# Nanobody variants against a bacterial GIY-YIG nuclease family protein

The nanobody covers a stretch of β-strand on its target, a bacterial GIY-YIG nuclease family protein, together with neighbouring helices that carry both charged and hydrophobic side chains.

Target sequence: MSYHTYILKSESHGTYYYGCSEDVEERLKQHNAGRVRYTKGRRPWKLHHVEEFETRSEARKRESFFKSIDGYTFLKSAGII

Starting nanobody: QVQLVETGGGLVQPGGSLRLSCTASGYSMSKYSMNWVRQAPGKGLEWLSGIGSNSKLIYYVDSVKGRFTISRDNAKNTLYLQMNSLQPDDTAVYFCARFDPGSTYPGFAYWGQGTQVTVSS

This is the structural model for those sequences.
């Protein structure tokens, strides 16, 4: 079973959303269907970046990193955002 | 330890094609997502594409979607980027990368030395 940390990009606003899921494609559909409060106002969303992990703990740790100041610096320096 | 070596770059005319390779050593590529990133002259890094460990999850930035195809051969520990319909704006050094989420320091990643792609008429 693979766990994923993902970044979505809003096509309408150019902003990013960070999350974690076992099924990124299904989760993206939920975001674009308006089922997620934080993301429904900036639909549609597009899958922008994904990383794969063997455990849920690893994926959640990476998500927390992406949301941190140091994570922002890394994402900018690697050209991901 | 972990090494990534990119090959396959070169000079190509607009509209041409190239296939880049990235051979990994020091770890099994089959357990990790892998990425292609490029740096055009005088510009910052641009992430292009990523691929999951079993090749089921694949995605691209809009500027290369439809023209570039990422793939991997885990038995050969090798990542590929097939680049078609190349244009002068694709001129850059191309890197493969494995991002390392287990680092005790933020932003740790493994990069290759890069391979130069030049698209010129």
């Amino acid at each position: 079973m693979s766990y994923h940390t993902y970044i979505l990009k809003s096509e309408s606003h150019g902003t990013y959303y960070y999350g974690c899921s076992e099924d990124v494609e299904e989760r993206l559909k939920q975001h674009n269907a308006g089922r997620v409060r934080y993301t429904k106002g900036r639909r549609p969303w597009k899958l922008h970046h994904v990383e794969e992990f063997e455990t849920r703990s690893e994926a959640r740790k990476r998500e927390s990193f992406f949301k941190s100041i140091d994570g922002y610096t890394f994402l900018k320096s690697a050209g991901i955002i | 330890q972990v090494q990534l070596v990119e090959t396959g770059g070169g000079l190509v005319q607009p509209g041409g094609s190239l296939r880049l390779s990235c051979t990994a050593s020091g770890y099994s590529m089959s357990k990790y997502s892998m990425n292609w990133v490029r740096q055009a002259p005088g510009k910052g890094l641009e992430w292009l594409s990523g691929i999951g460990s079993n090749s089921k999850l694949i995605y691209y930035v809009d500027s290369v979607k439809g023209r570039f195809t990422i793939s991997r051969d885990n038995a050969k520990n090798t990542l590929y980027l097939q680049m078609n319909s190349l244009q002068p704006d694709d001129t850059a050094v191309y890197f493969c990368a494995r991002f390392d989420p287990g680092s005790t320091y933020p932003g740790f990643a493994y990069w290759g030395q890069g391979t130069q792609v030049t698209v010129s008429s």

Numbering runs sequentially along each chain and follows no antibody scheme. All structures and outcomes here are computed predictions, untested by experiment.

At the start, binder Ser33 and Ser53 hydrogen-bond to target Glu52 on the strand, and binder Tyr59 rests against target Val50. Binder Phe99 reaches target His49, Glu51, Phe74 and Ile80. Each variant is built on, and compared with, the working design, meaning the best so far.

## Variant 1

Through Pro101→Asn + Tyr105→Thr, predicted affinity rises, and both changes are kept. In CDR3, the proline lay against target Phe53 and Arg62, whereas the asparagine has no steady partner, nor does either residue at position 105. The contacts do not explain the gain.

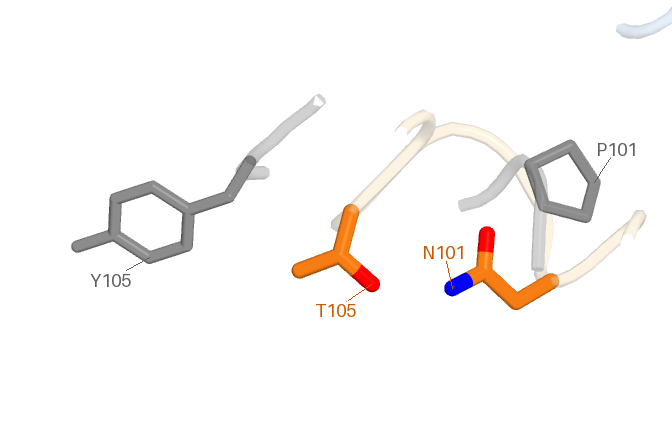
Pro101→Asn + Tyr105→Thr, with old side chains (gray) overlaid on the new pose (orange) and no target residue (blue elsewhere) near enough to draw. In every panel, a dashed line is a polar contact in that particular model; the text counts only contacts that most of the models share.

## Variant 2

Incorporating Ile58→Arg is expected to leave affinity about the same, so the working design stands. Neither side chain at this CDR2 position engages the target, which may be why the added charge is tolerated.

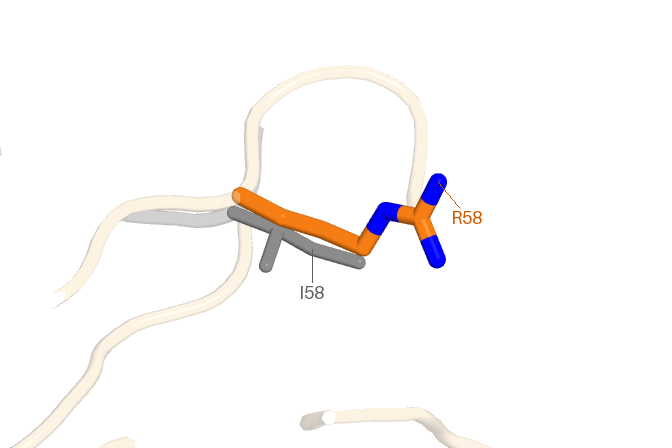
Ile58→Arg, with no target residue close enough to draw.

## Variant 3

In the model, Phe99→Ile + Ser103→Asn appears to compromise binding severely. In CDR3, Phe99 nestled against target His49, Phe74, Ala78 and Ile80, while Ser103 only grazed target Lys61. Losing the aromatic ring is a plausible cause, but the variant has no reliable pose and the changes come together.

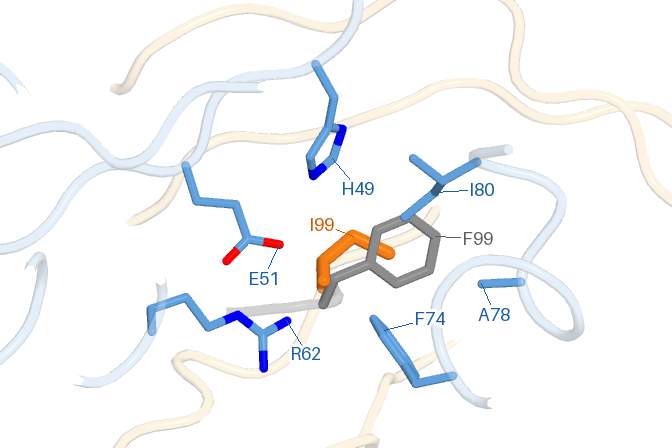
Phe99→Ile among target His49, Phe74, Ala78 and Ile80.

## Variant 4

Ser33→Met leaves predicted binding essentially unchanged and is not kept. In CDR1, methionine lies against target Val50, Glu51 and Glu52, which serine only brushes in the working design. Other contacts are traded, perhaps cancelling out: binder Leu57 gains target Val24, for example, while binder Phe99 loses target Ile80.

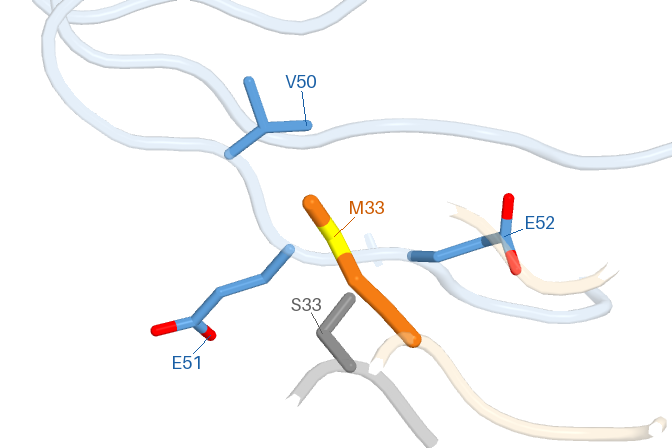
Ser33→Met beside target Val50, Glu51 and Glu52.

## Variant 5

Introducing Lys56→Arg + Asp100→Lys decreases computed affinity. Arg56 in CDR2 forms a new salt bridge with target Glu25, but Lys100 in CDR3 gives up the aspartate's contact with target Phe53. That loss, or the charge reversal, may outweigh the new pairing.

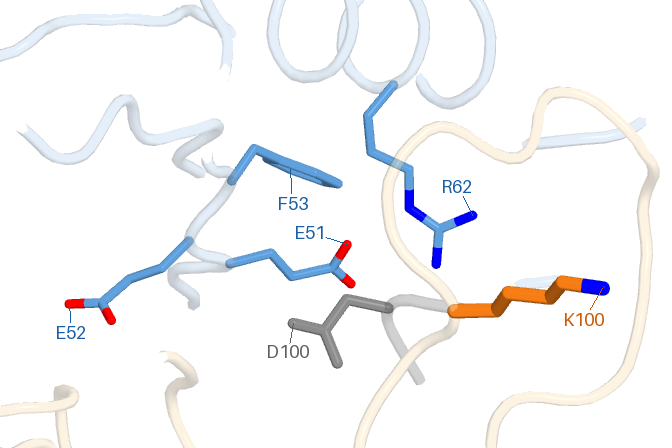
Asp100→Lys near target Glu51, Glu52, Phe53 and Arg62.

## Variant 6

With Phe99→His + Ser103→Arg, predicted affinity falls. No dependable pose emerges, so any reason is tentative. Histidine may be too polar for the patch around target Phe74, and arginine may bring positive charge too near target Lys61.

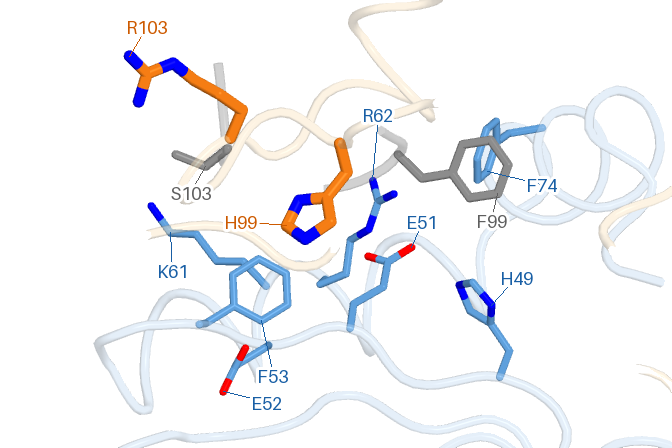
Phe99→His + Ser103→Arg with target His49, Lys61, Arg62 and Phe74.

## Variant 7

Incorporating Gly52→Ile is predicted to boost affinity, and it joins the working design. The CDR2 glycine scarcely reached target Glu52, whereas isoleucine covers both that residue and target Val50. Binder Ser33 also gains hydrogen bonds to the same pair, suggesting that filling the gap seats the binder better on the strand.

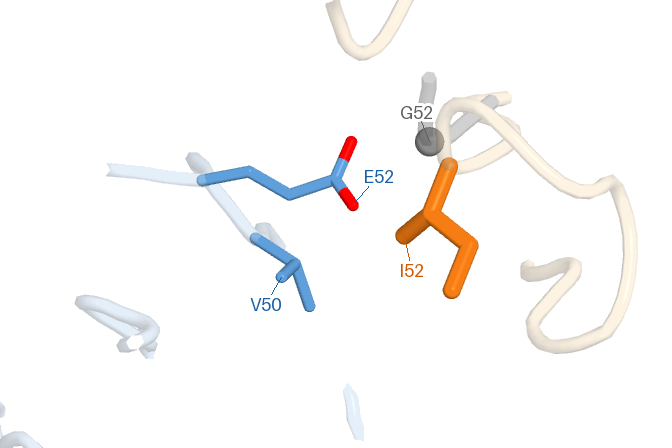
Gly52→Ile beside target Val50 and Glu52.

## Variant 8

By computation, Gly102→Arg appears to compromise binding badly. Where glycine made no lasting contact, arginine forms a salt bridge from CDR3 to target Glu58. However, binder Ser33 loses hydrogen bonds to the strand and binder Leu57 leaves target Leu47, losses that may cost more than the bridge returns.

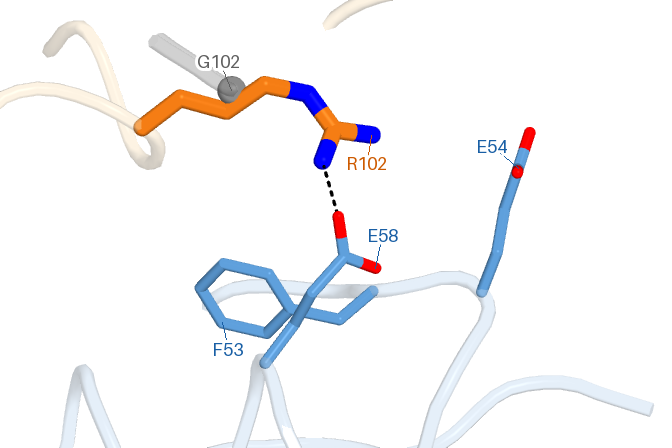
Gly102→Arg near target Phe53, Glu54 and Glu58.

## Variant 9

Ser33→Tyr + Ile52→Glu + Phe108→Trp greatly weakens predicted binding. The changes replace a small hydrogen-bonding residue with a bulky one, put an acid where isoleucine met target Glu52, and enlarge a ring that skimmed target Phe74. Crowding and charge repulsion are possible, but the pose is too uncertain to tell.

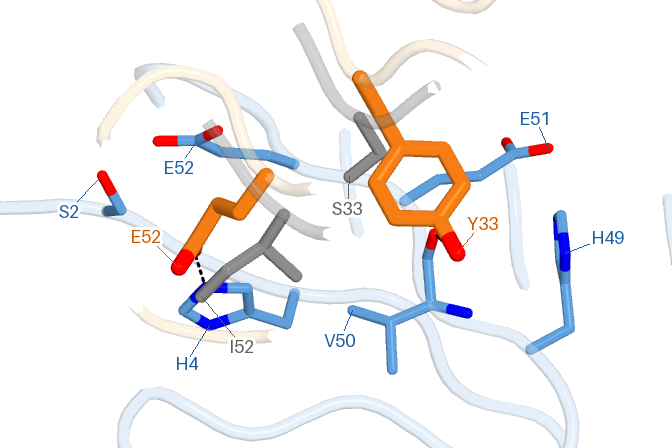
Ser33→Tyr + Ile52→Glu with target His49, Val50, Glu51 and Glu52.

## Variant 10

Introducing Tyr59→Phe lowers modelled affinity. The CDR2 tyrosine lay along target Leu47 to Val50 and hydrogen-bonded to the Val50 backbone. Phenylalanine keeps most of the packing but lacks the hydroxyl for that bond. The pose shifts and binder Ser33 rearranges its hydrogen bonds, so the hydroxyl probably helps align the binder.

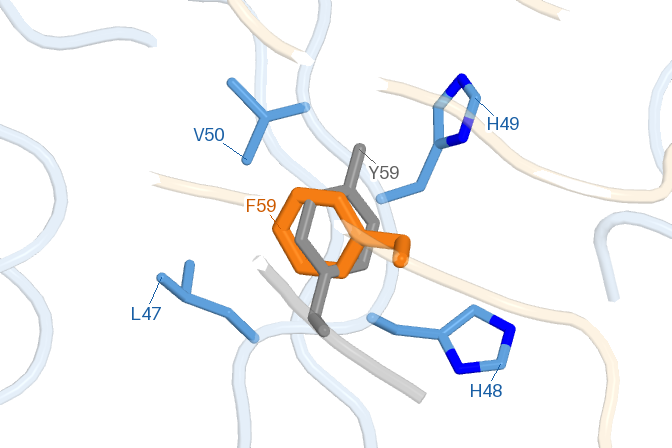
Tyr59→Phe along target Leu47, His48, His49 and Val50.

## Variant 11

With Tyr59→His, expected affinity drops. Histidine touches the same target residues as tyrosine but bonds to the backbone of His48 instead of Val50, and binder Ser33 loses a hydrogen bond to target Glu52. Both replacements thus point to the value of tyrosine's particular backbone bond.

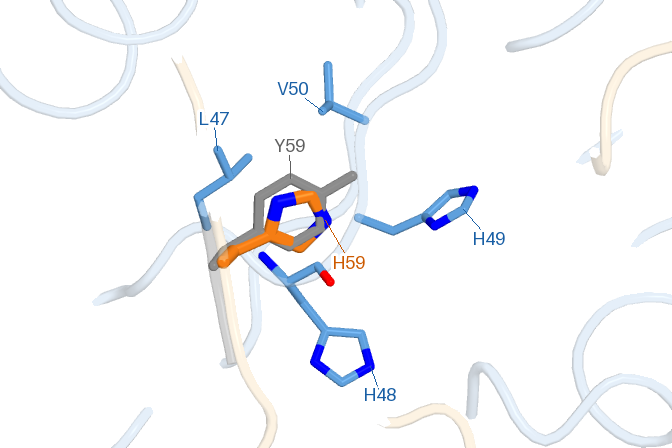
Tyr59→His along target Leu47, His48, His49 and Val50.

## Variant 12

Incorporating Tyr32→Leu + Ile52→Met + Phe99→Glu is predicted to reduce affinity sharply. Binder Tyr32 had only a glancing contact with target Glu52, while the other two residues supplied packing. A carboxylate would suit the hydrophobic surroundings of binder position 99 poorly, but the pose is unreliable and no single change can be blamed.

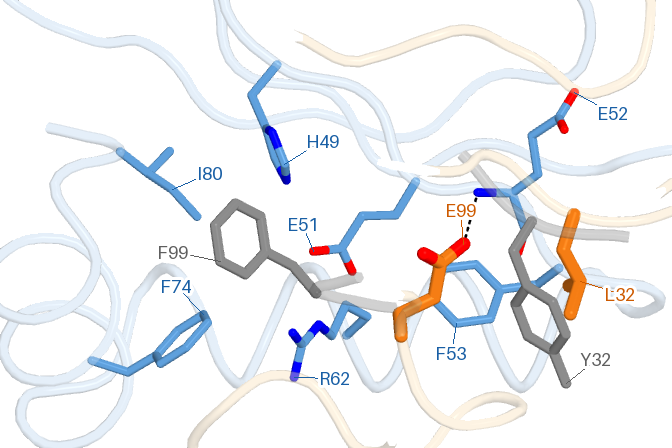
Tyr32→Leu + Phe99→Glu with target His49, Glu52, Phe74 and Ile80.

## Variant 13

In the model, Met29→Phe appears to boost binding, and it is carried forward. Neither residue holds a contact with the target, so the interface offers no explanation. The ring might steady CDR1 from within.

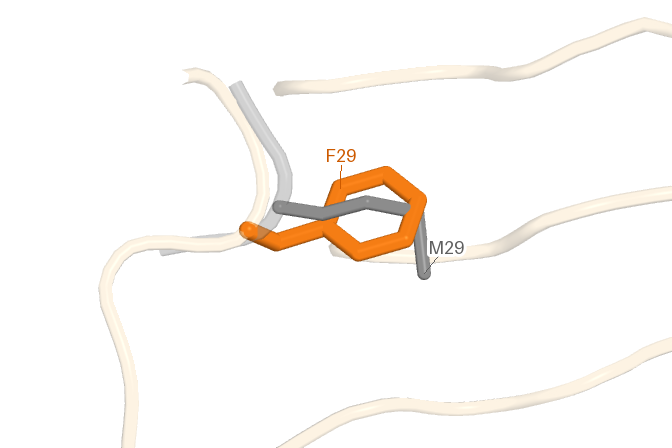
Met29→Phe, with no target residue near enough to show.

## Variant 14

Ser55→Gly + Phe99→Ile + Thr104→Pro markedly weakens predicted binding. Binder position 55 stays out of contact, and Pro104 newly meets target Glu58, Lys61 and Arg62. Ile99 loses target Ala78 and the backbone hydrogen bond that Phe99 made to target Arg62, while binder Asp100 leaves target Phe53. The added helix contacts apparently cannot compensate.

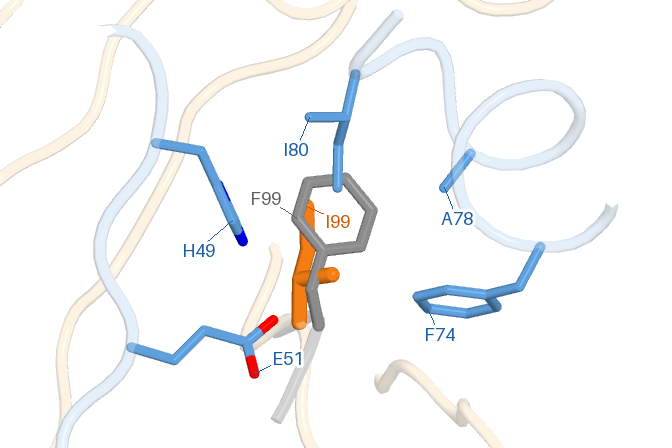
Phe99→Ile with target His49, Glu51, Phe74, Ala78 and Ile80.

## Variant 15

Introducing Phe99→Ile alone decreases computed affinity steeply. Isoleucine touches target Glu51 and Phe74 but loses His49, Ala78, Ile80 and the bond to Arg62. Binder Asp100 and Pro106 lose contacts too, suggesting that in this version of CDR3 the ring both fills the patch and positions the loop.

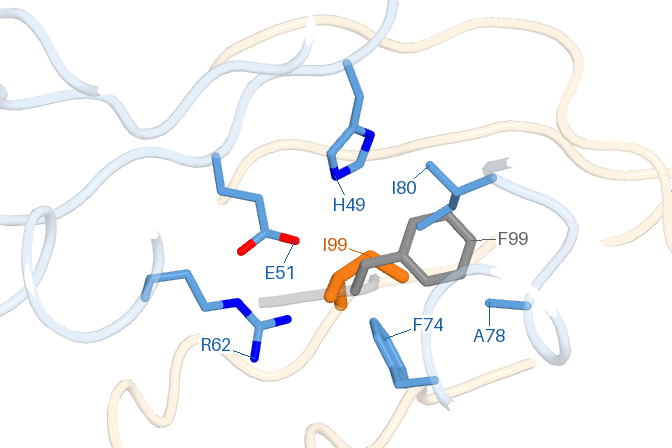
Phe99→Ile near target His49, Glu51, Arg62 and Phe74.

## Variant 16

With Phe99→Trp, predicted affinity falls a long way. Tryptophan keeps the ring's packing partners and adds target Glu51, yet binder positions 99 and 106 lose their backbone bonds to target Arg62. Binder Asp100 also leaves target Glu51 and Phe53. Extra bulk seems to unsettle this loop much as the smaller isoleucine does.

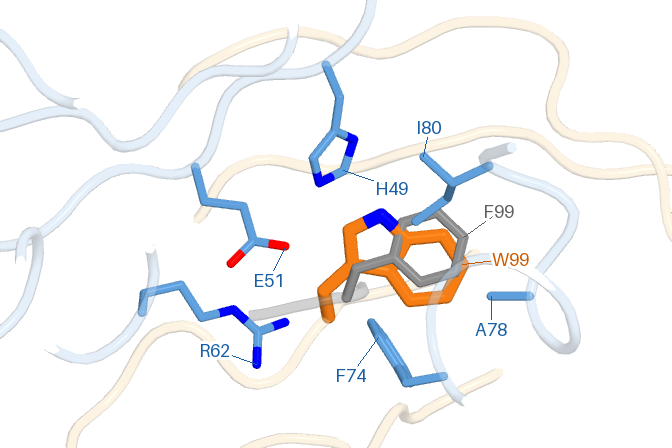
Phe99→Trp among target His49, Glu51, Arg62, Phe74 and Ile80.

## Variant 17

Incorporating Ile52→Thr is not expected to alter affinity much, and isoleucine stays. Threonine covers the same target residues, Val50 and Glu52, so a smaller β-branched side chain seems sufficient.

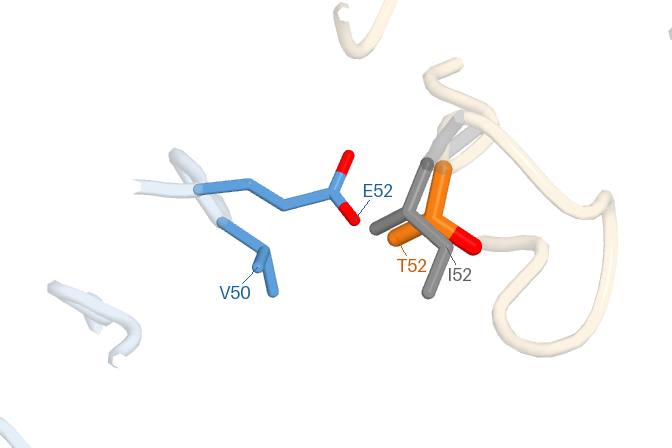
Ile52→Thr beside target Val50 and Glu52.

## Variant 18

By computation, Ser53→Lys appears to compromise binding heavily. Lysine retains the backbone hydrogen bond to target Glu52 but loses the one from serine's side chain, and forms no salt bridge despite its opposite charge. Binder Phe99 also loses target Arg62 and Ile80. A short hydroxyl side chain probably fits this spot better.

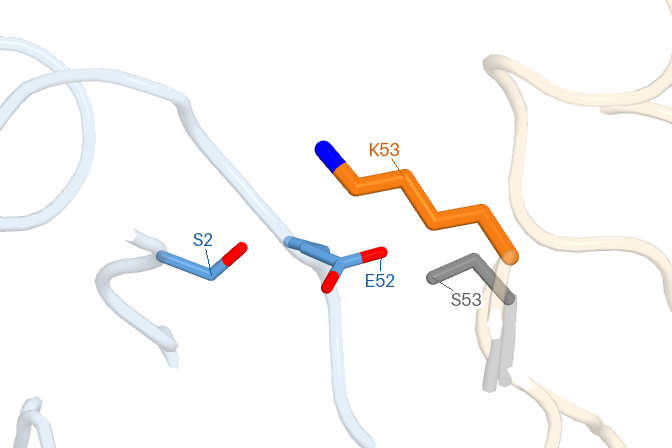
Ser53→Lys near target Ser2 and Glu52.

## Variant 19

Phe99→Ile + Gly102→Arg + Pro106→Ala strengthens predicted binding, and all three are kept. Ile99 now touches only target Glu51, and Arg102 has no steady partner. Ala106 keeps the backbone bond to target Arg62 but drops proline's contact with target Phe65.

The pose shifts: binder Tyr32 gains target Met1, binder Leu57 gains target Val50, and binder Trp47 moves its backbone bond from target Gly79 to Ala78. Two of these changes are strongly unfavourable alone. Removing the rigid proline may let CDR3 accommodate them, although no variant isolates that change.

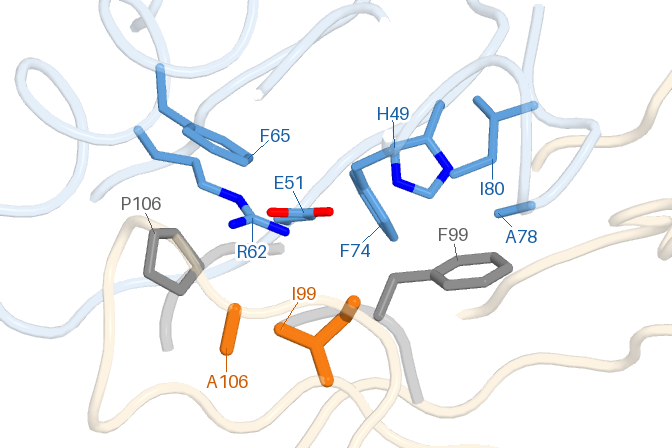
Phe99→Ile + Pro106→Ala with target Glu51, Arg62, Phe65 and Phe74.

## The final design

Variant 19 is the best overall, with a confidently modelled interface and far better predicted binding than the start. It carries Met29→Phe + Gly52→Ile + Phe99→Ile + Pro101→Asn + Gly102→Arg + Tyr105→Thr + Pro106→Ala.

Final sequence: QVQLVETGGGLVQPGGSLRLSCTASGYSFSKYSMNWVRQAPGKGLEWLSGIISNSKLIYYVDSVKGRFTISRDNAKNTLYLQMNSLQPDDTAVYFCARIDNRSTTAGFAYWGQGTQVTVSS

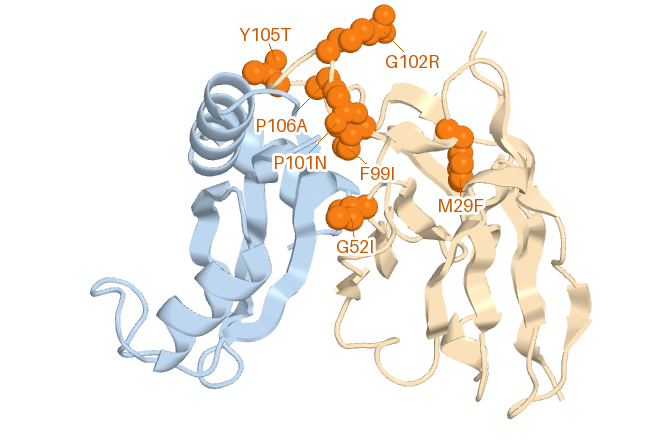
The final complex, with the target pale blue, the binder pale orange and side chains that differ from the start as orange spheres.

## What this target wants from a binder

The predictions favor a close fit along the target strand from Leu47 to Glu52. On the binder, that means tyrosine at 59 for packing and a bond to the target backbone, isoleucine or threonine at 52, and serine at 53. Binder Ser33 adds hydrogen bonds, though methionine is tolerated in an earlier background.

They also favor hydrophobic cover over target Phe74, Ala78 and Ile80, with CDR3 backbone bonds to target Arg62. Binder Phe99 supplies that cover, and is hard to replace, until the pose shifts. In the final design, binder Phe108 does so alongside framework Leu45 and Trp47, while Thr104 and Ala106 hold target Arg62.

The predictions disfavor lysine at binder position 53, replacing binder Tyr59, and gaining salt bridges at the expense of existing contacts. CDR3 changes are best judged in combination, since those that lower predicted affinity alone can belong to a better loop.